Researcher: The target is a histidine kinase from the Enterobacter cloacae complex.

Target sequence: MTEDHFLRTGFLNGQFPLSSCCDYATLDDALVAQTQWPSARLVVDIESRSTGLLEKLDQLRRHSLFPPFLTPWLLVRADNYDTRLFCKAAGPFHVLERQLNAAALQHSLLDARPPQGSDKDWFNRNEWPILQELSRGKTLRQIALMQNRPYSRIIYRLSCILVKLGLSHRQELLHLLNNLSDCTFSLTS

Starting minibinder: SMEVIIIIFLNGTVIIISLDDDDDDDASVRIEFLREAPGGESAEEIRRFVDELAELLRRRRRS

This is the structural model for those sequences.
């Protein structure tokens, strides 16, 4: 048993006080089942304005980084442009329109194509933590202190995030992050 | 060889679809509900989708 087991137990015991985040248990169960079949294809139906969307995506990013797990498929509603845009940048995921169209899903599952985009199109390991802390209401200066990095480095990383999302201004990013979750109080402070 | 697909739906339903390609007939696709949410319009839509997907997967297995 590794140190990671003890740390994960500690994190699970107290880091999610909001009961409205029931999707965590469902995703955990599916990921545990996938360890029994490492070649299993994982398809996740993504709810718009879901509490904990970034946490779900973080779990999926960490899971898909370790062989032999395959890149998951994310089903996102066509009318939720912000969520679809964010999911496409969040990792090497197969992002499909959520129409519950069996033929479209089957075609994607059998087509062995890599996910759309490349490393330059996806958030990297330095960018993802900034997005997580912004979604938790941290300021860019707080993030710089937390990461022990100059403020100018955080601003540079933010500009890279904006480019990957096709955004021009940080306020557009904050608005997008607000649309992904039910936490809106960071925009009003 | 066995292929497995795990699907997580918005209503909390989790489905495992298993495809066994060992010299079998058209009964080689199995559906297991790891979690099943109560009924409703969403549950009916999900059931139809799963049945259709399973049928398409069966037809792709050439005998």
């Amino acid at each position: 048993m590794t140190e990671d087991h003890f740390l994960r137990t500690g994190f699970l015991n107290g880091q999610f006080p909001l009961s409205s985040c029931c999707d965590y248990a469902t995703l955990d169960d599916a990921l545990v089942a996938q360890t029994q079949w490492p070649s299993a294809r994982l398809v996740v139906d993504i709810e718009s304005r879901s509490t904990g969307l970034l946490e779900k995506l973080d779990q999926l990013r960490r899971h898909s980084l370790f062989p032999p797990f395959l890149t998951p498929w994310l089903l996102v509603r066509a009318d939720n442009y912000d969520t679809r845009l964010f999911c496409k940048a969040a990792g090497p995921f197969h992002v499909l329109e959520r129409q519950l169209n069996a033929a479209a899903l089957q075609h994607s599952l059998l087509d062995a194509r890599p996910p759309q985009g490349s490393d330059k199109d996806w958030f990297n390991r330095n960018e993802w933590p900034i997005l997580q802390e912004l979604s938790r209401g941290k300021t860019l200066r707080q993030i710089a202190l937390m990461q022990n990095r100059p403020y100018s480095r955080i601003i540079y990383r933010l500009s890279c995030i904006l480019v990957k999302l096709g955004l021009s201004h940080r306020q557009e990013l904050l608005h997008l992050l607000n649309n992904l979750s039910d936490c809106t109080f960071s925009l009003t402070s | 060889s066995m292929e497995v697909i795990i699907i997580i739906f918005l209503n909390g339903t989790v489905i495992i679809i298993s495809l066994d390609d060992d010299d079998d007939d058209d009964a080689s696709v199995r559906i297991e509900f790891l979690r099943e949410a109560p009924g409703g319009e969403s549950a009916e839509e999900i059931r139809r989708f799963v049945d259709e997907l399973a049928e398409l997967l069966r037809r792709r297995r050439r005998s």

Modeller: All structures and changes in binding here are computed predictions, not measurements.

Researcher: Does the binder's I5K variant hold the target more tightly?

Modeller: Yes, its predicted grip tightens. I5, in the binder's first strand, lay against target L109. K5 instead takes over from binder V4, touching target W37 and A40 and hydrogen-bonding backbone to backbone with R41, while binder I6 inherits L109. The strand has slipped by one residue, perhaps because a charged side chain suits the spot beside L109 poorly. This becomes the current lead.

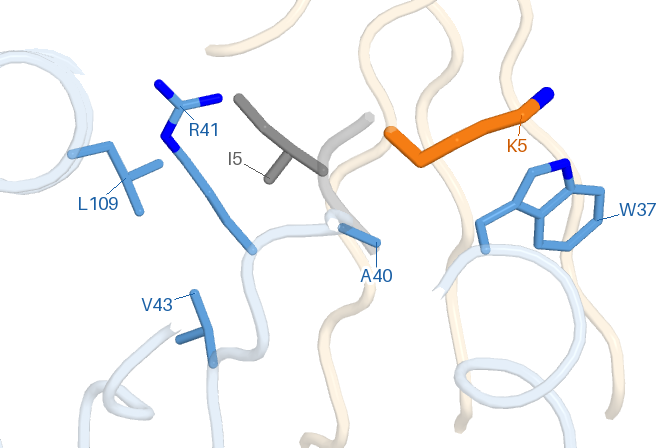
I5K near target W37, A40, R41 and L109, with the old side chain gray, the new one orange and target residues blue. Here and below, any dashes link polar atoms that lie close in one sampled model; a bond that most other predictions lack is treated as absent in the text.

Researcher: Is I6E+G12H+V14L+R60K expected to enhance or reduce affinity?

Modeller: It is expected to reduce it greatly, with no reliable binding arrangement emerging. In the lead, I6 meets target L109, G12 hydrogen-bonds to the backbone of A25, V14 touches A25, D29 and A30, and R60 meets L110. Glutamate beside a leucine is a plausible problem, but the four mutations cannot be separated.

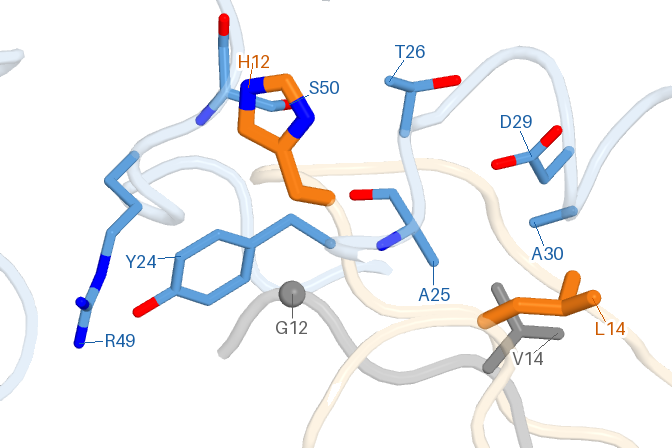
G12H and V14L, overlaid on the lead's pose, near target A25, D29 and A30.

Researcher: If F9D were built, would it beat the current lead?

Modeller: Probably not; it is predicted to fall far short, without any convincing placement. F9 nestles against target T26, L27, V44 and S48 while its backbone pairs with V43 and D45. Aspartate likely gives up that packing and puts a charge in a largely nonpolar site.

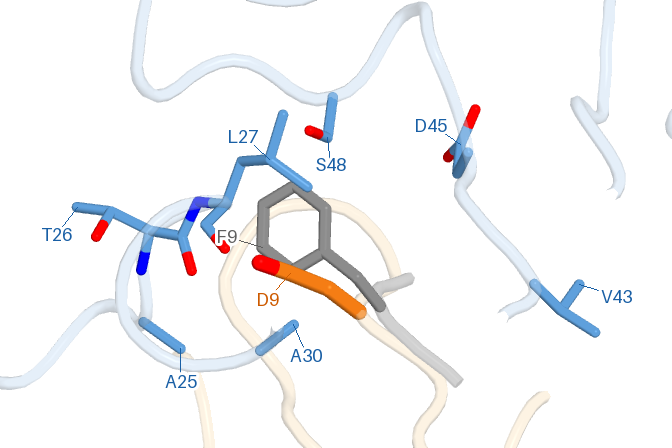
F9D, overlaid on the lead's pose, near target T26, L27 and S48.

Researcher: What is the verdict on K5I+L53F+L56A+S63Q: tighter, looser or the same?

Modeller: Much looser in the prediction, and the binder sits differently. The restored I5 only grazes target R41, V43 and L109. On the binder's helix, F53 adds target L105 and L109 to A102 and Q106, but A56 loses A102 and A103 and scarcely reaches Q106. Position 63 makes no lasting contact either way. Undoing the first gain is one suspect among several.

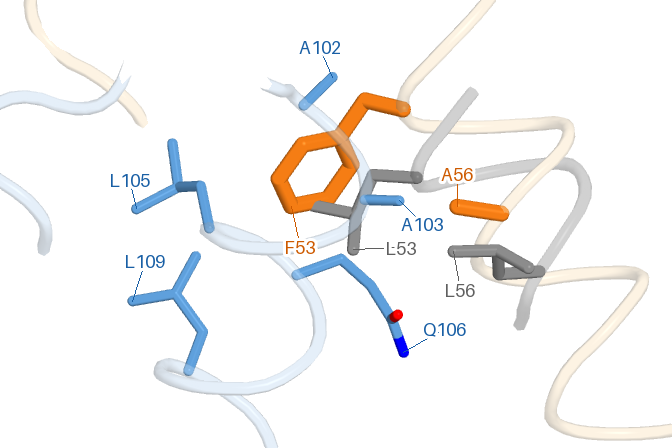
L53F and L56A beside target A102, A103, L105, Q106 and L109.

Researcher: Imagine changing only F9L. How would affinity compare?

Modeller: Predicted affinity is roughly unchanged. L9 keeps phenylalanine's partners and backbone hydrogen bonds and adds target A25, so an aromatic ring seems unnecessary. The current lead keeps F9.

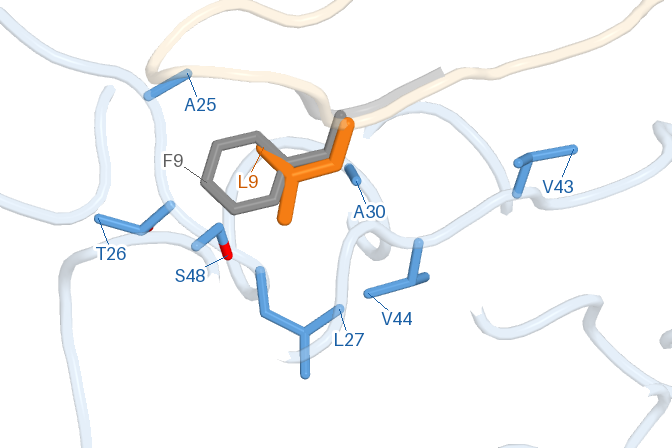
F9L, with the old binder overlaid on the new pose, near target A25, T26, L27 and V44.

Researcher: Is K5M likely to hurt the interaction?

Modeller: Yes, it is predicted to hurt badly, leaving no dependable bound structure. Methionine resembles lysine in length and might seem able to cover target W37 and A40, but it is uncharged. That suggests the charge matters, possibly by keeping the strand in one alignment.

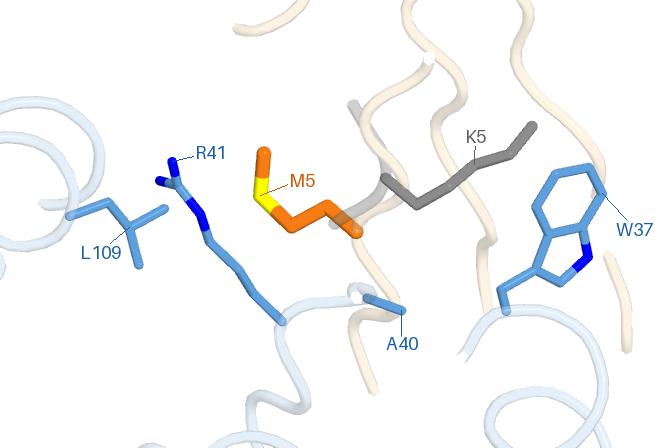
K5M near target W37, A40, R41 and L109.

Researcher: Does V4I+F9L+I16L+S42E grip the target more tightly?

Modeller: Yes, the modelled grip is tighter. I4 rests against target R41 and second-strand L16 against W37, where their predecessors only brushed them. L9 gains A25 and A30 but loses S48, and E42 just reaches Y24. Binder L57 also now meets target Q106 and L110. Fuller packing may explain the gain, though no mutation can take the credit, and F9L alone was neutral. All four enter the current lead.

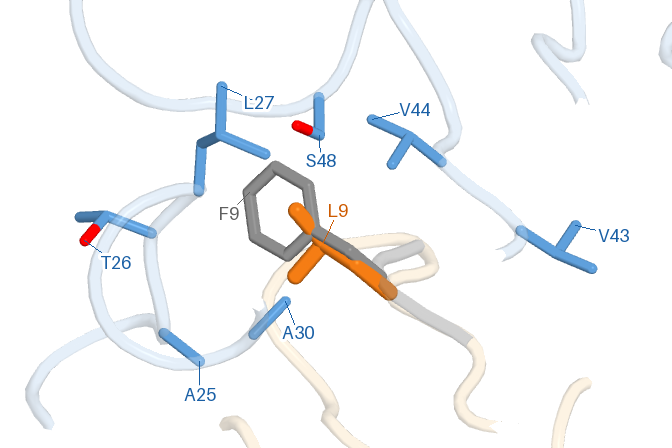
F9L among target A25, T26, L27, A30, V44 and S48.

Researcher: Should K5L+L34Q+R35I+P38I enhance or reduce affinity?

Modeller: A large reduction is expected, and the binder shifts. L5 preserves lysine's contacts, and Q34 finds target L18. However, I35 loses the salt bridge to target D29 and the contact with A25, while I38 lets go of C22 and Y24, which proline touched. Those losses, the missing lysine, or both could be responsible.

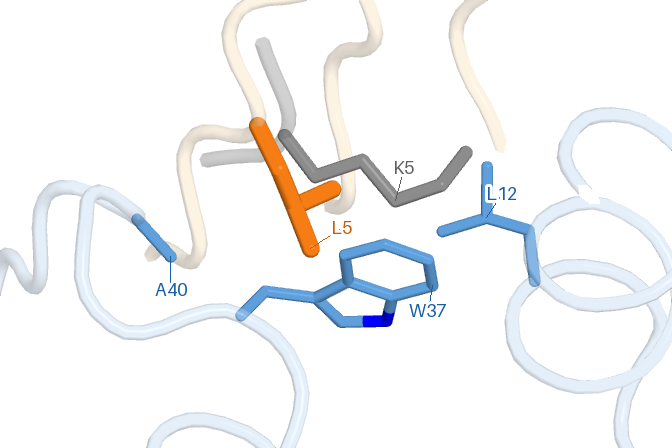
K5L, with the old binder overlaid on the new pose, near target W37 and A40.

Researcher: Would G12P outbind the current lead?

Modeller: Probably not; it is predicted to fall short. G12, in the loop after the first strand, makes a backbone hydrogen bond with target A25. P12 loses it and only skims T26, and binder L9 loses A25 and A30. Proline has no backbone NH and restricts the turn, either of which could explain this.

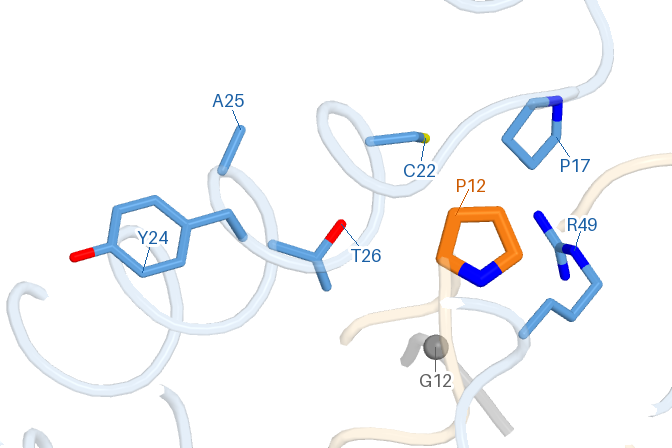
G12P beside target Y24, A25 and T26.

Researcher: Is R35K tighter, looser or the same?

Modeller: About the same, as modelled. On the binder's third strand, K35 keeps arginine's salt bridge to target D29 and its contact with A25, and adds D23. Either positive side chain seems to serve. R35 stays.

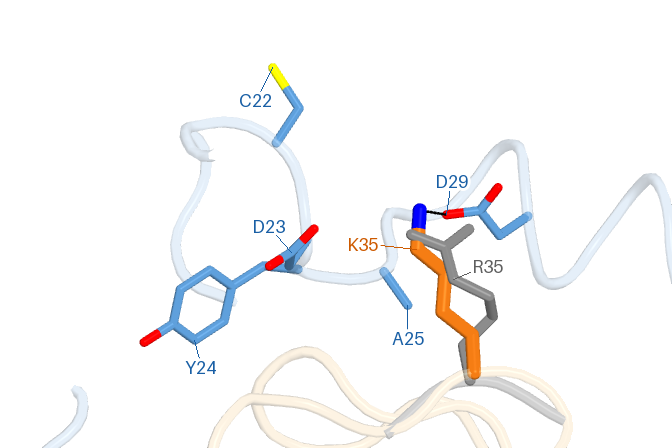
R35K near target D23, A25 and D29.

Researcher: How would affinity compare with only L9F+L34A+E36R+E42T changed?

Modeller: Predicted affinity is lower than the current lead's. F9 keeps leucine's contacts and regains target S48, while positions 34, 36 and 42 lose their faint contacts. The binder shifts, and its unmutated R35 loses the salt bridge to target D29. Since phenylalanine and leucine were even earlier, the other mutations or the combination may be the cause.

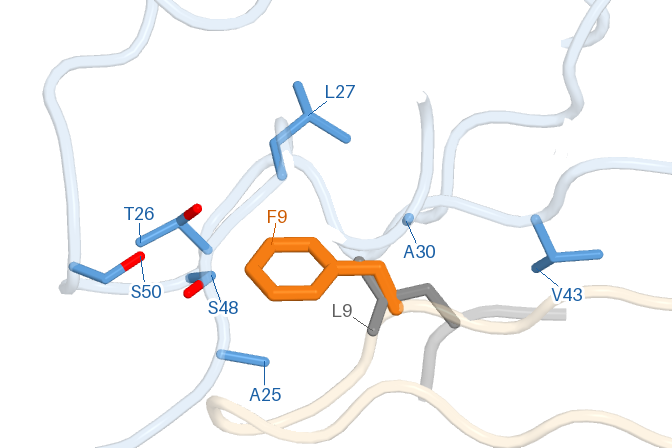
L9F among target A25, T26, L27, A30 and S48.

Researcher: Is E52R likely to harm the interaction?

Modeller: No, predicted binding stays about level. Both side chains reach from the binder's helix to target A102 without forming a salt bridge, which may be why reversing the charge matters little. E52 stays.

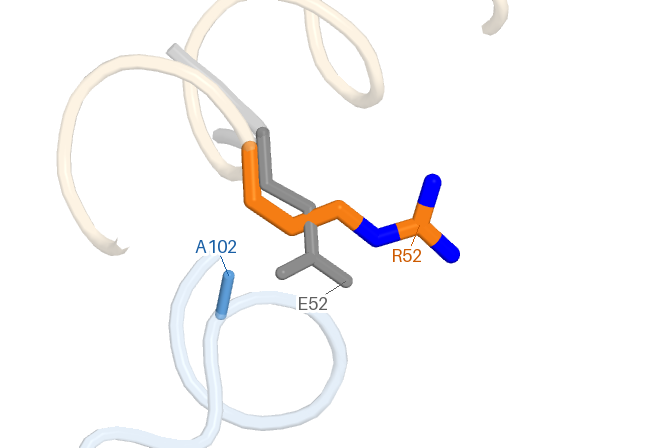
E52R beside target A102.

Researcher: Does L9Q hold on more tightly?

Modeller: Seemingly not; its predicted grip loosens. Q9 keeps the backbone pairing and makes hydrogen bonds to target T26 and K56, but gives up packing against A25, L27, A30 and V44. Binder G12 also loses its bond to target A25. The new polar bonds apparently do not repay the lost hydrophobic contact.

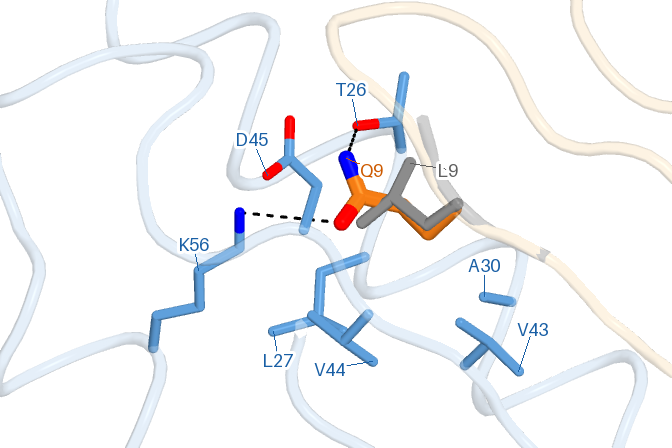
L9Q near target T26, L27, A30, V44 and K56.

Researcher: Is K5M+I6H+G12R+E52K expected to enhance or reduce affinity?

Modeller: It is expected to reduce it sharply, and no trustworthy complex forms. The mutations replace the residues facing target W37, L109, A25 and A102, respectively. K5M alone was very damaging in an earlier lead and may suffice here, so this says little about the others.

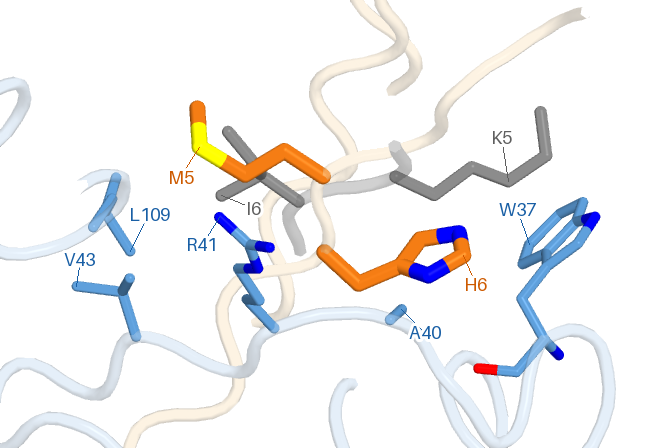
I6H and K5M, overlaid on the lead's pose, near target W37, A40, R41 and L109.

Researcher: If L9S+R35Y+F49L+E52W were built, would it beat the current lead?

Modeller: Probably not; it is predicted to fall far behind and has no settled position on the target. Serine is likely too small and polar to replace L9, and tyrosine cannot form a salt bridge with target D29. The helix also changes at F49, which covered target L100, N101, A102 and L105, and at E52, beside A102. The blame cannot be divided.

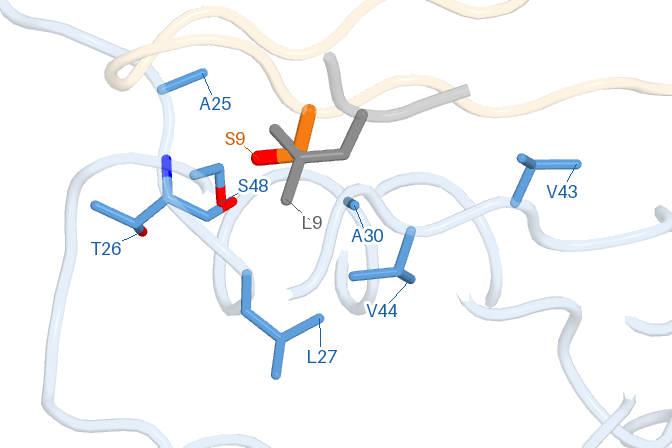
L9S, overlaid on the lead's pose, near target A25, T26, L27, A30 and V44.

Researcher: Which design is best overall?

Modeller: The one carrying V4I+I5K+F9L+I16L+S42E, which is predicted to bind far better than the start and has a confidently modelled interface.

Final sequence: SMEIKIIILLNGTVILISLDDDDDDDASVRIEFLREAPGGEEAEEIRRFVDELAELLRRRRRS

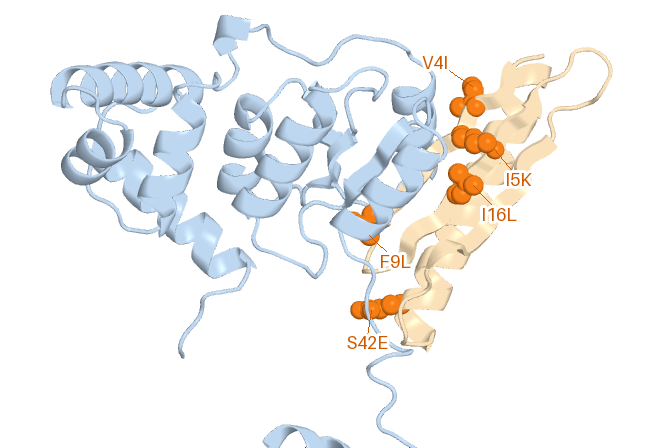
The final complex, with the target pale blue, the binder pale orange and side chains that differ from the start as orange spheres.

Researcher: What does this target want from a binder?

Modeller: The predictions favor a strand whose positions 5, 7 and 9 pair with the target's backbone at R41, V43 and D45. They favor lysine at 5, by target W37 and A40, and leucine or phenylalanine at 9, by L27 and V44. Glycine at 12 preserves the bond to target A25, and arginine or lysine at 35 pairs with D29.

The best model also sets binder I6 against target L109, I7 against A33 and L42, and L16 against W37. Its helix lays F49, L53, L56 and L57 along the target stretch from L100 to L110, though none of these hydrophobic residues was varied alone. Position 52 accepts either charge.

The predictions argue against methionine at 5 and probably other hydrophobic residues there, against aspartate or glutamine at 9, and against proline at 12.